Interviewer: The target is a DUF982 domain-containing protein from Rhizobiaceae.

Target sequence: MNMMITTSDVRWLSPVRVRIGYGFPETIRGPREALAYLDFRWPAIHGHFYRQAKEACLGALSDSRQTQIARDCFVEACVEARMLDEHSA

Starting nanobody, numbered sequentially: QVQLQESGGGLVQAGGSLRLSCAASEHIDDNYNMGWFRQAPGKEREFVAAIRRLLGFTYYADSVKGRFTISRDNAKRTQYLQMSSLKPEDTAVYYCAALTNPYNYEDPSNWDYWGQGTQVTVSS

Structure prediction before any mutation:
Amino acid sequence: MNMMITTSDVRWLSPVRVRIGYGFPETIRGPREALAYLDFRWPAIHGHFYRQAKEACLGALSDSRQTQIARDCFVEACVEARMLDEHSA
Amino acid sequence: QVQLQESGGGLVQAGGSLRLSCAASEHIDDNYNMGWFRQAPGKEREFVAAIRRLLGFTYYADSVKGRFTISRDNAKRTQYLQMSSLKPEDTAVYYCAALTNPYNYEDPSNWDYWGQGTQVTVSS
């Protein structure tokens, strides 16, 4: 039984495909997975869209109204970092 | 200093269409999202639509989905709100707005810059 209000397992209807360099594409299915990627797999240089994506994804863990905004911010961060797979939306 | 100027408001019959424009007086960098709010007499200002600058993702209030379309022309520093299938309840002053905050578009206090408003009146 969940005694706290949380949206920690929220998933995107359209996952985001990312690629680091020449590696295989990986599928990111929601804000929690995106945050792990932003925190541990991201290039060292953090631009404006990286910071927006972290903020938006953190918000989406506790507010489901932010779920789509978080996806959109994460996609923009991927474009900034040149990590978006060509077959992603 | 960013200044926003709306145009295109007016009187229109129910079922009709109208296009609003919002021009920025100076450079808005790639970080500013643009949007529209509206305020009917005696009511609070309510969110209508927003568009993100970089990739053009759009968001709409439920009351206007399928009838209104937001778009932008970054070269002209202008955004547009195409309103179709207008109803008398769409009557309001429409405000252009800009913000850098990445979420909670529905809260007017998060928006950094505002236009002066343009009246839209939809008659029965």

Designer: Every structure and binding outcome here is computed, not measured.

Interviewer: The first trial gives the binder arginine in place of Asn31 and isoleucine in place of Tyr59. What happens?

Designer: A large predicted loss, with no reliable pose. In the parent, our running best, Asn31 in CDR1 rests against target His48, while Tyr59 in CDR2 touches target Ile69 and hydrogen-bonds to Asp72. Either mutation could be responsible.

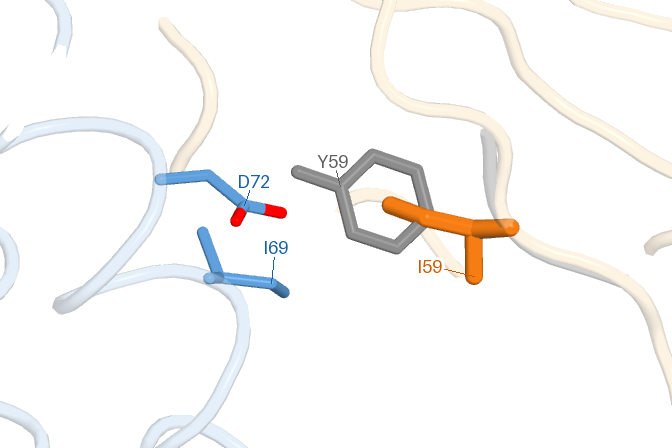
Isoleucine in place of Tyr59, overlaid on the parent's pose near Ile69 and Asp72, with the old side chain gray, the new orange and target residues blue. Each close-up shows one of several predicted models, with close polar atoms joined by dashes; the discussion ignores those that don't recur across predictions.

Interviewer: What about glycine in place of Arg52, in CDR2?

Designer: The modelled interface deteriorates sharply, and placement becomes uncertain. Arginine hydrogen-bonds to target Gln52 and forms a salt bridge with target Glu76. Glycine can do neither, which probably removes an anchor.

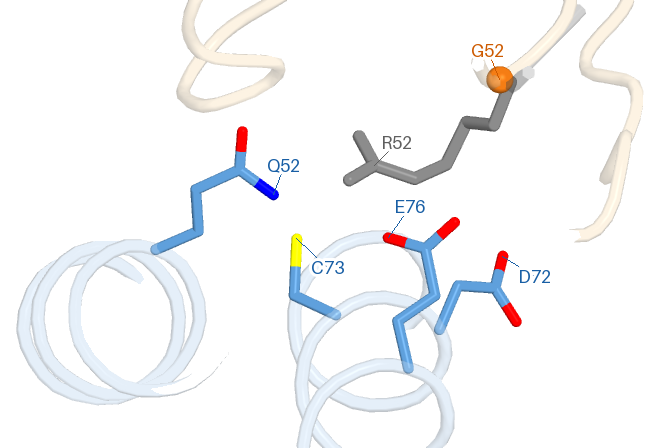
Glycine in place of Arg52, with target Gln52, Asp72, Cys73 and Glu76.

Interviewer: And glycine in place of Leu54, in the same loop?

Designer: That is expected to hurt badly. Leucine lies against target Phe49 and Glu76, and without it no convincing pose emerges. Its nonpolar bulk likely suits the aromatic ring.

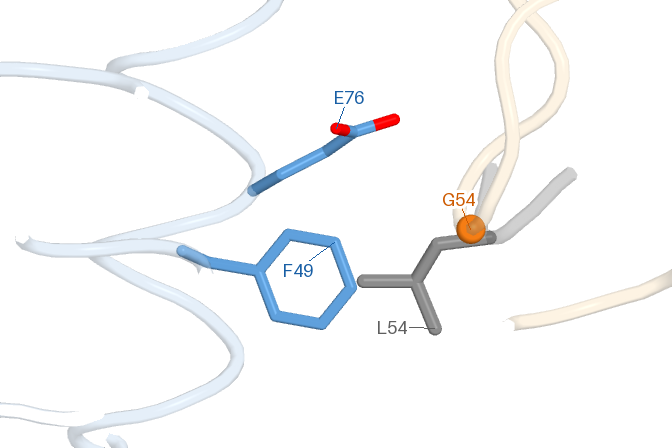
Glycine in place of Leu54, overlaid on the parent's pose near target Phe49 and Glu76.

Interviewer: Histidine in place of Tyr59?

Designer: The predicted effect is neutral, so the parent stays. Histidine keeps neither contact with target Ile69 and Asp72. Binder Arg52 now touches Asp72, while binder Phe57 leaves target Glu76. Tyrosine's contacts appear dispensable.

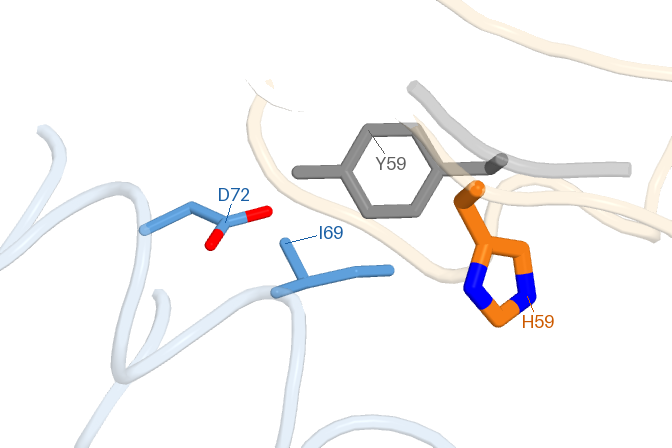
Histidine in place of Tyr59, with target Ile69 and Asp72.

Interviewer: Lysine in place of Arg52, together with histidine in place of Phe57?

Designer: The pair underperforms severely in silico, without a trustworthy pose. Lysine retains the charge but lacks arginine's branched hydrogen-bonding group. Histidine is more polar than Phe57, which covers target Asp72, Val75 and Glu76. Their effects can't be separated.

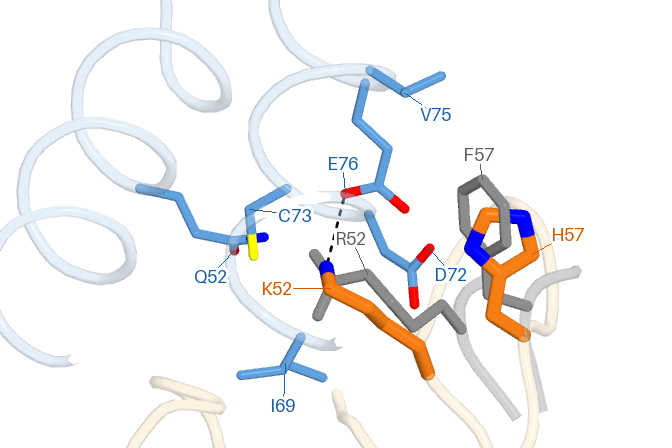
Lysine in place of Arg52 and histidine in place of Phe57, with target Gln52, Asp72, Val75 and Glu76.

Interviewer: In CDR3, how does glycine in place of Tyr105 fare?

Designer: The predicted effect is strongly negative. The ring sits against target Ile69, whereas glycine makes no lasting contact. Leaving that hydrophobic side chain less covered may explain it.

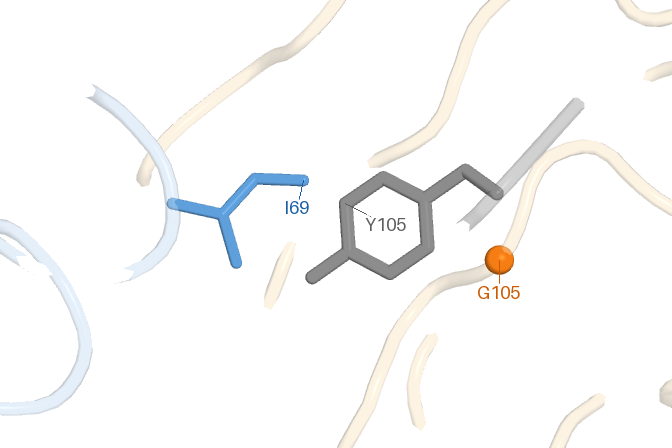
Glycine in place of Tyr105, with target Ile69.

Interviewer: Lysine in place of Tyr103, also in CDR3?

Designer: The modelled interface improves, and this becomes the parent. Tyrosine touches and hydrogen-bonds to target Glu55. Lysine keeps the packing and forms a salt bridge, so complementary charge is the likely benefit.

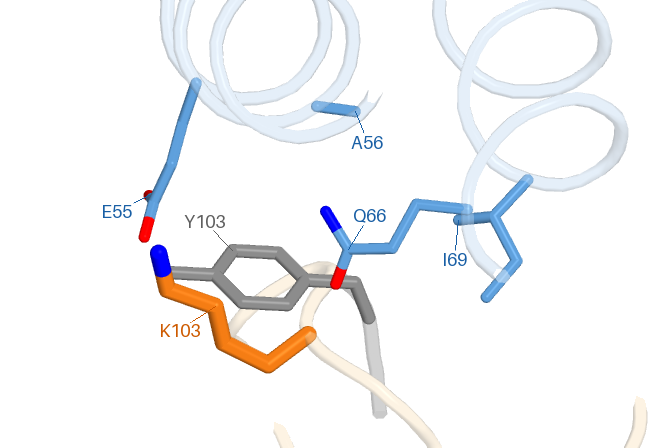
Lysine in place of Tyr103, with target Glu55, Ala56, Gln66 and Ile69.

Interviewer: Next, leucine in place of Phe57 and aspartate in place of Asn101?

Designer: Together they are expected to hurt greatly, and the pose is unresolved. Leucine lacks the flat ring that covers target Asp72, Val75 and Glu76. Binder Asn101 only grazes target Gln52 and Glu55, but aspartate could be repelled by that glutamate. Either might matter.

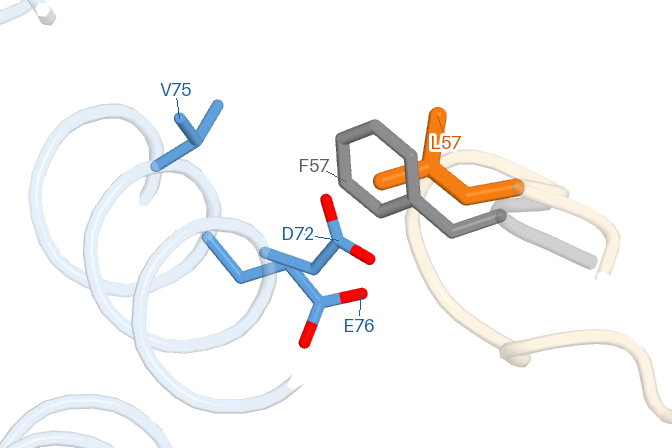
Leucine in place of Phe57, with target Asp72, Val75 and Glu76.

Interviewer: Glycine in place of Asn104?

Designer: A large predicted loss. The parent has a backbone hydrogen bond from here to target Gln66, while glycine merely brushes target Ile69. Binder Leu55 also loses a backbone bond to target Glu76. Extra flexibility may unsettle CDR3.

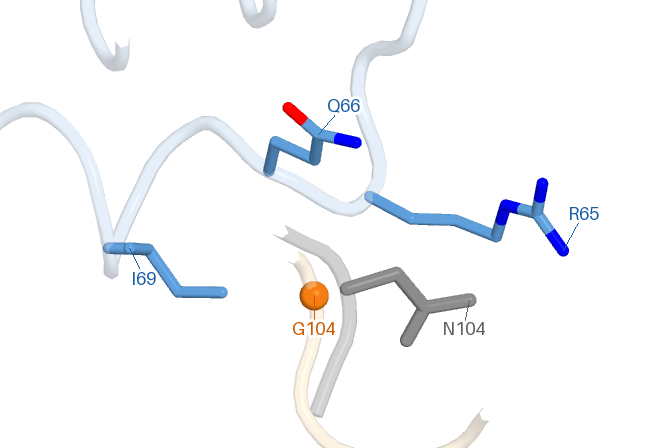
Glycine in place of Asn104, with target Arg65, Gln66 and Ile69.

Interviewer: Suppose serine in place of Asn31 accompanies glycine in place of Asn104?

Designer: That underperforms the parent in silico, though less severely than the glycine alone. Serine preserves the contact with target His48, and glycine again loses the bond to target Gln66. The contacts don't explain the milder loss.

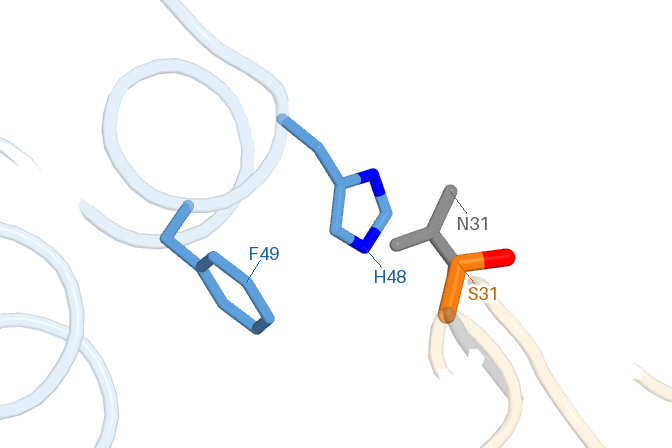
Serine in place of Asn31, with target His48 and Phe49.

Interviewer: Arginine in place of Thr100, with tyrosine in place of Lys103?

Designer: The predicted effect is negative. Arginine keeps threonine's backbone bond to target Gln52, but tyrosine gives up the salt bridge to target Glu55 and makes only glancing contacts. Binder Asn31 also loses target His48, and binder Leu55 and Phe57 lose contacts with target Glu76. Both mutations may contribute.

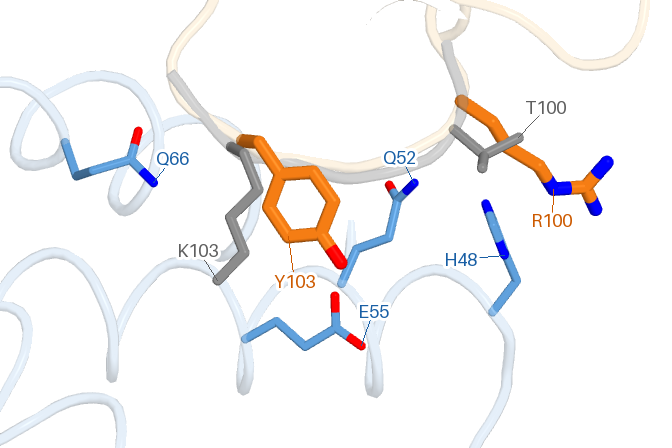
Arginine in place of Thr100 and tyrosine in place of Lys103, with target His48, Gln52, Glu55 and Gln66.

Interviewer: Phenylalanine in place of Leu55, in CDR2?

Designer: The modelled interface deteriorates drastically, leaving no dependable pose. Leucine fits against target Val75, Glu76 and Val79, with a backbone bond to Glu76. A larger, rigid ring may not fit there.

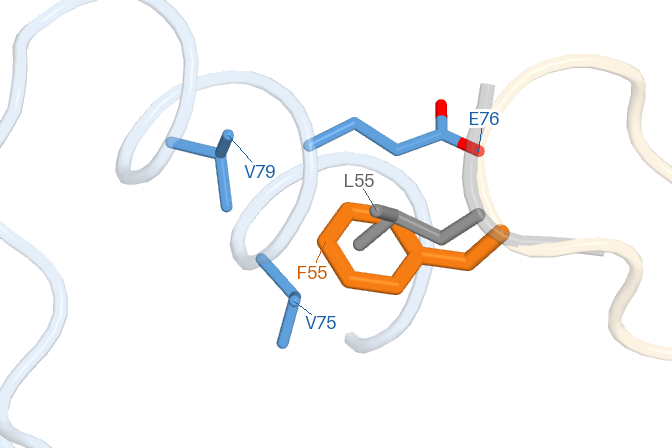
Phenylalanine in place of Leu55, with target Val75, Glu76 and Val79.

Interviewer: Threonine in place of Asn33, with tyrosine in place of Lys103?

Designer: This outperforms the parent in silico and replaces it. Asn33 in CDR1 hardly reaches target Gln52, and threonine has no stable contact. Tyrosine trades the salt bridge with target Glu55 for packing against target Gly59 and Gln66. Binder Asn31 gains target Phe49 and Gln52, including a backbone bond to the latter, although binder Leu55 and Pro102 shed some contacts. Threonine may act indirectly by reshaping CDR1.

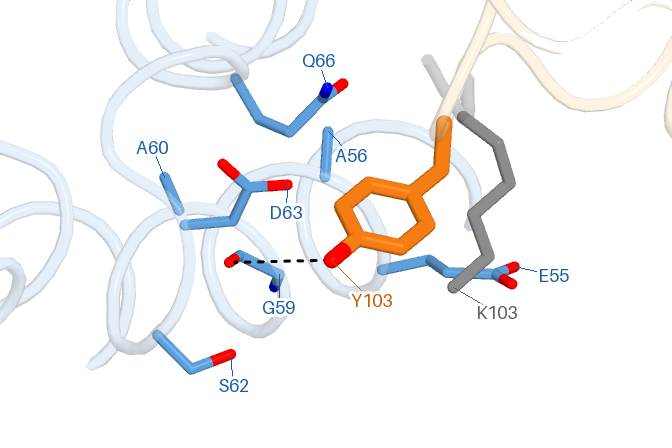
Tyrosine in place of Lys103, with target Glu55, Gly59 and Gln66.

Interviewer: Glycine in place of Asp30, in CDR1?

Designer: The predicted effect is heavily negative. Aspartate leans on target Phe49, whereas glycine only skims target His48. Binder Asn31 gains a hydrogen bond to target Glu76 but loses packing with target His48 and Gln52, and binder Arg52 loses packing with Glu76. Asp30 may hold the loop in position.

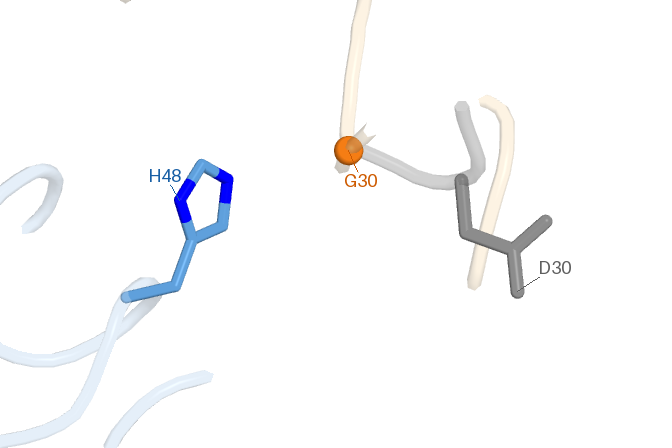
Glycine in place of Asp30 near target His48, with the old binder overlaid on the new pose.

Interviewer: Serine in place of Asn31 and serine in place of Leu54?

Designer: A large predicted loss, with no credible pose. Asn31 engages target His48, Phe49 and Gln52, and Leu54 meets target Phe49 and Glu76. Shortening both could uncover Phe49, though neither mutation is isolated.

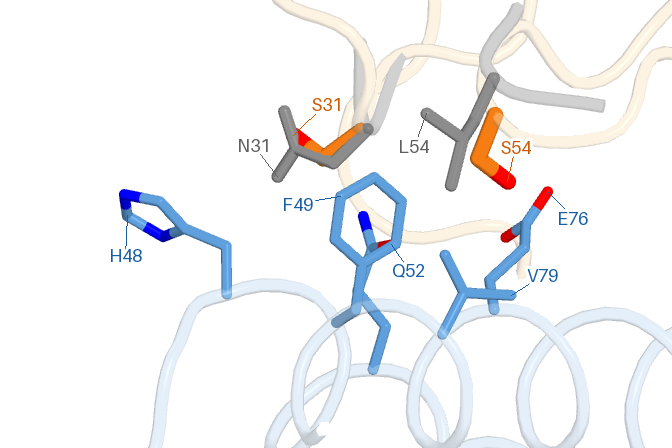
Serine in place of both Asn31 and Leu54, overlaid on the parent's pose near target His48, Phe49, Gln52 and Glu76.

Interviewer: Threonine in place of Arg52, with valine in place of Asn104?

Designer: That is expected to hurt substantially. Threonine hydrogen-bonds to target Glu76 but loses the salt bridge and the bond to target Gln52. Valine forfeits both of asparagine's hydrogen bonds to target Gln66. Binder Asn31 also slips off target Phe49 and Gln52, and new contacts from it and binder Leu55 apparently don't compensate.

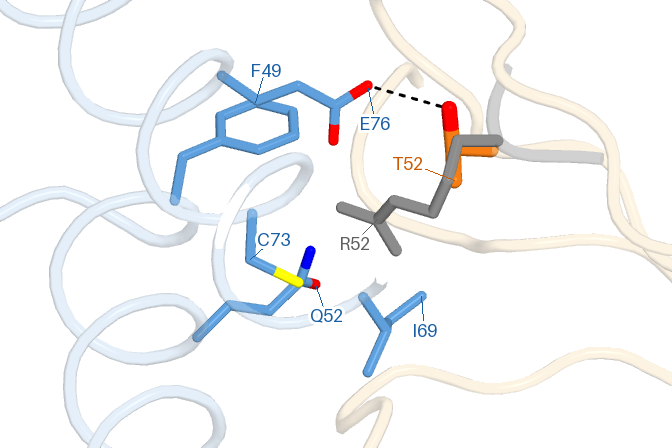
Threonine in place of Arg52, with target Phe49, Gln52, Ile69 and Glu76.

Interviewer: Which design is best overall?

Designer: The one with Thr33 and Tyr103: QVQLQESGGGLVQAGGSLRLSCAASEHIDDNYTMGWFRQAPGKEREFVAAIRRLLGFTYYADSVKGRFTISRDNAKRTQYLQMSSLKPEDTAVYYCAALTNPYNYEDPSNWDYWGQGTQVTVSS

Its modelled interface is confident, and it far outperforms the start in silico. Since position 103 is tyrosine again, threonine in place of Asn33 is the only net mutation and accounts for that predicted gain.

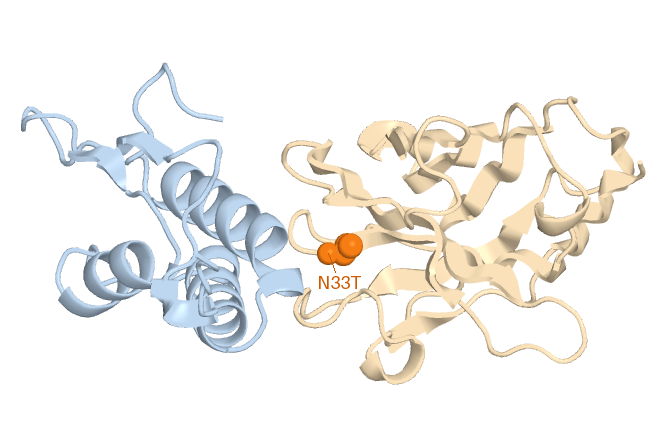
The final complex, target pale blue and binder pale orange, with the side chain that differs from the start as orange spheres.

Interviewer: So what does this target want from a binder?

Designer: The predictions favor a mix of polar anchors and nonpolar packing on its largely helical surface. Binder Arg52 links target Gln52 and Glu76, and binder Asn104 hydrogen-bonds to target Gln66. Binder Asp30, Asn31 and Leu54 gather around target Phe49. Binder Leu55 and Phe57 supply hydrophobic bulk beside target Glu76, while binder Pro102 and Tyr105 cover target Ile69.

Threonine is favored at binder position 33, despite making no steady contact. Position 103 takes lysine against target Glu55 in the Asn33 background, or tyrosine against target Gly59 and Gln66 alongside Thr33. Position 59 tolerates histidine. The predictions argue against glycine at binder positions 30, 52, 54, 104 and 105, and against phenylalanine at 55.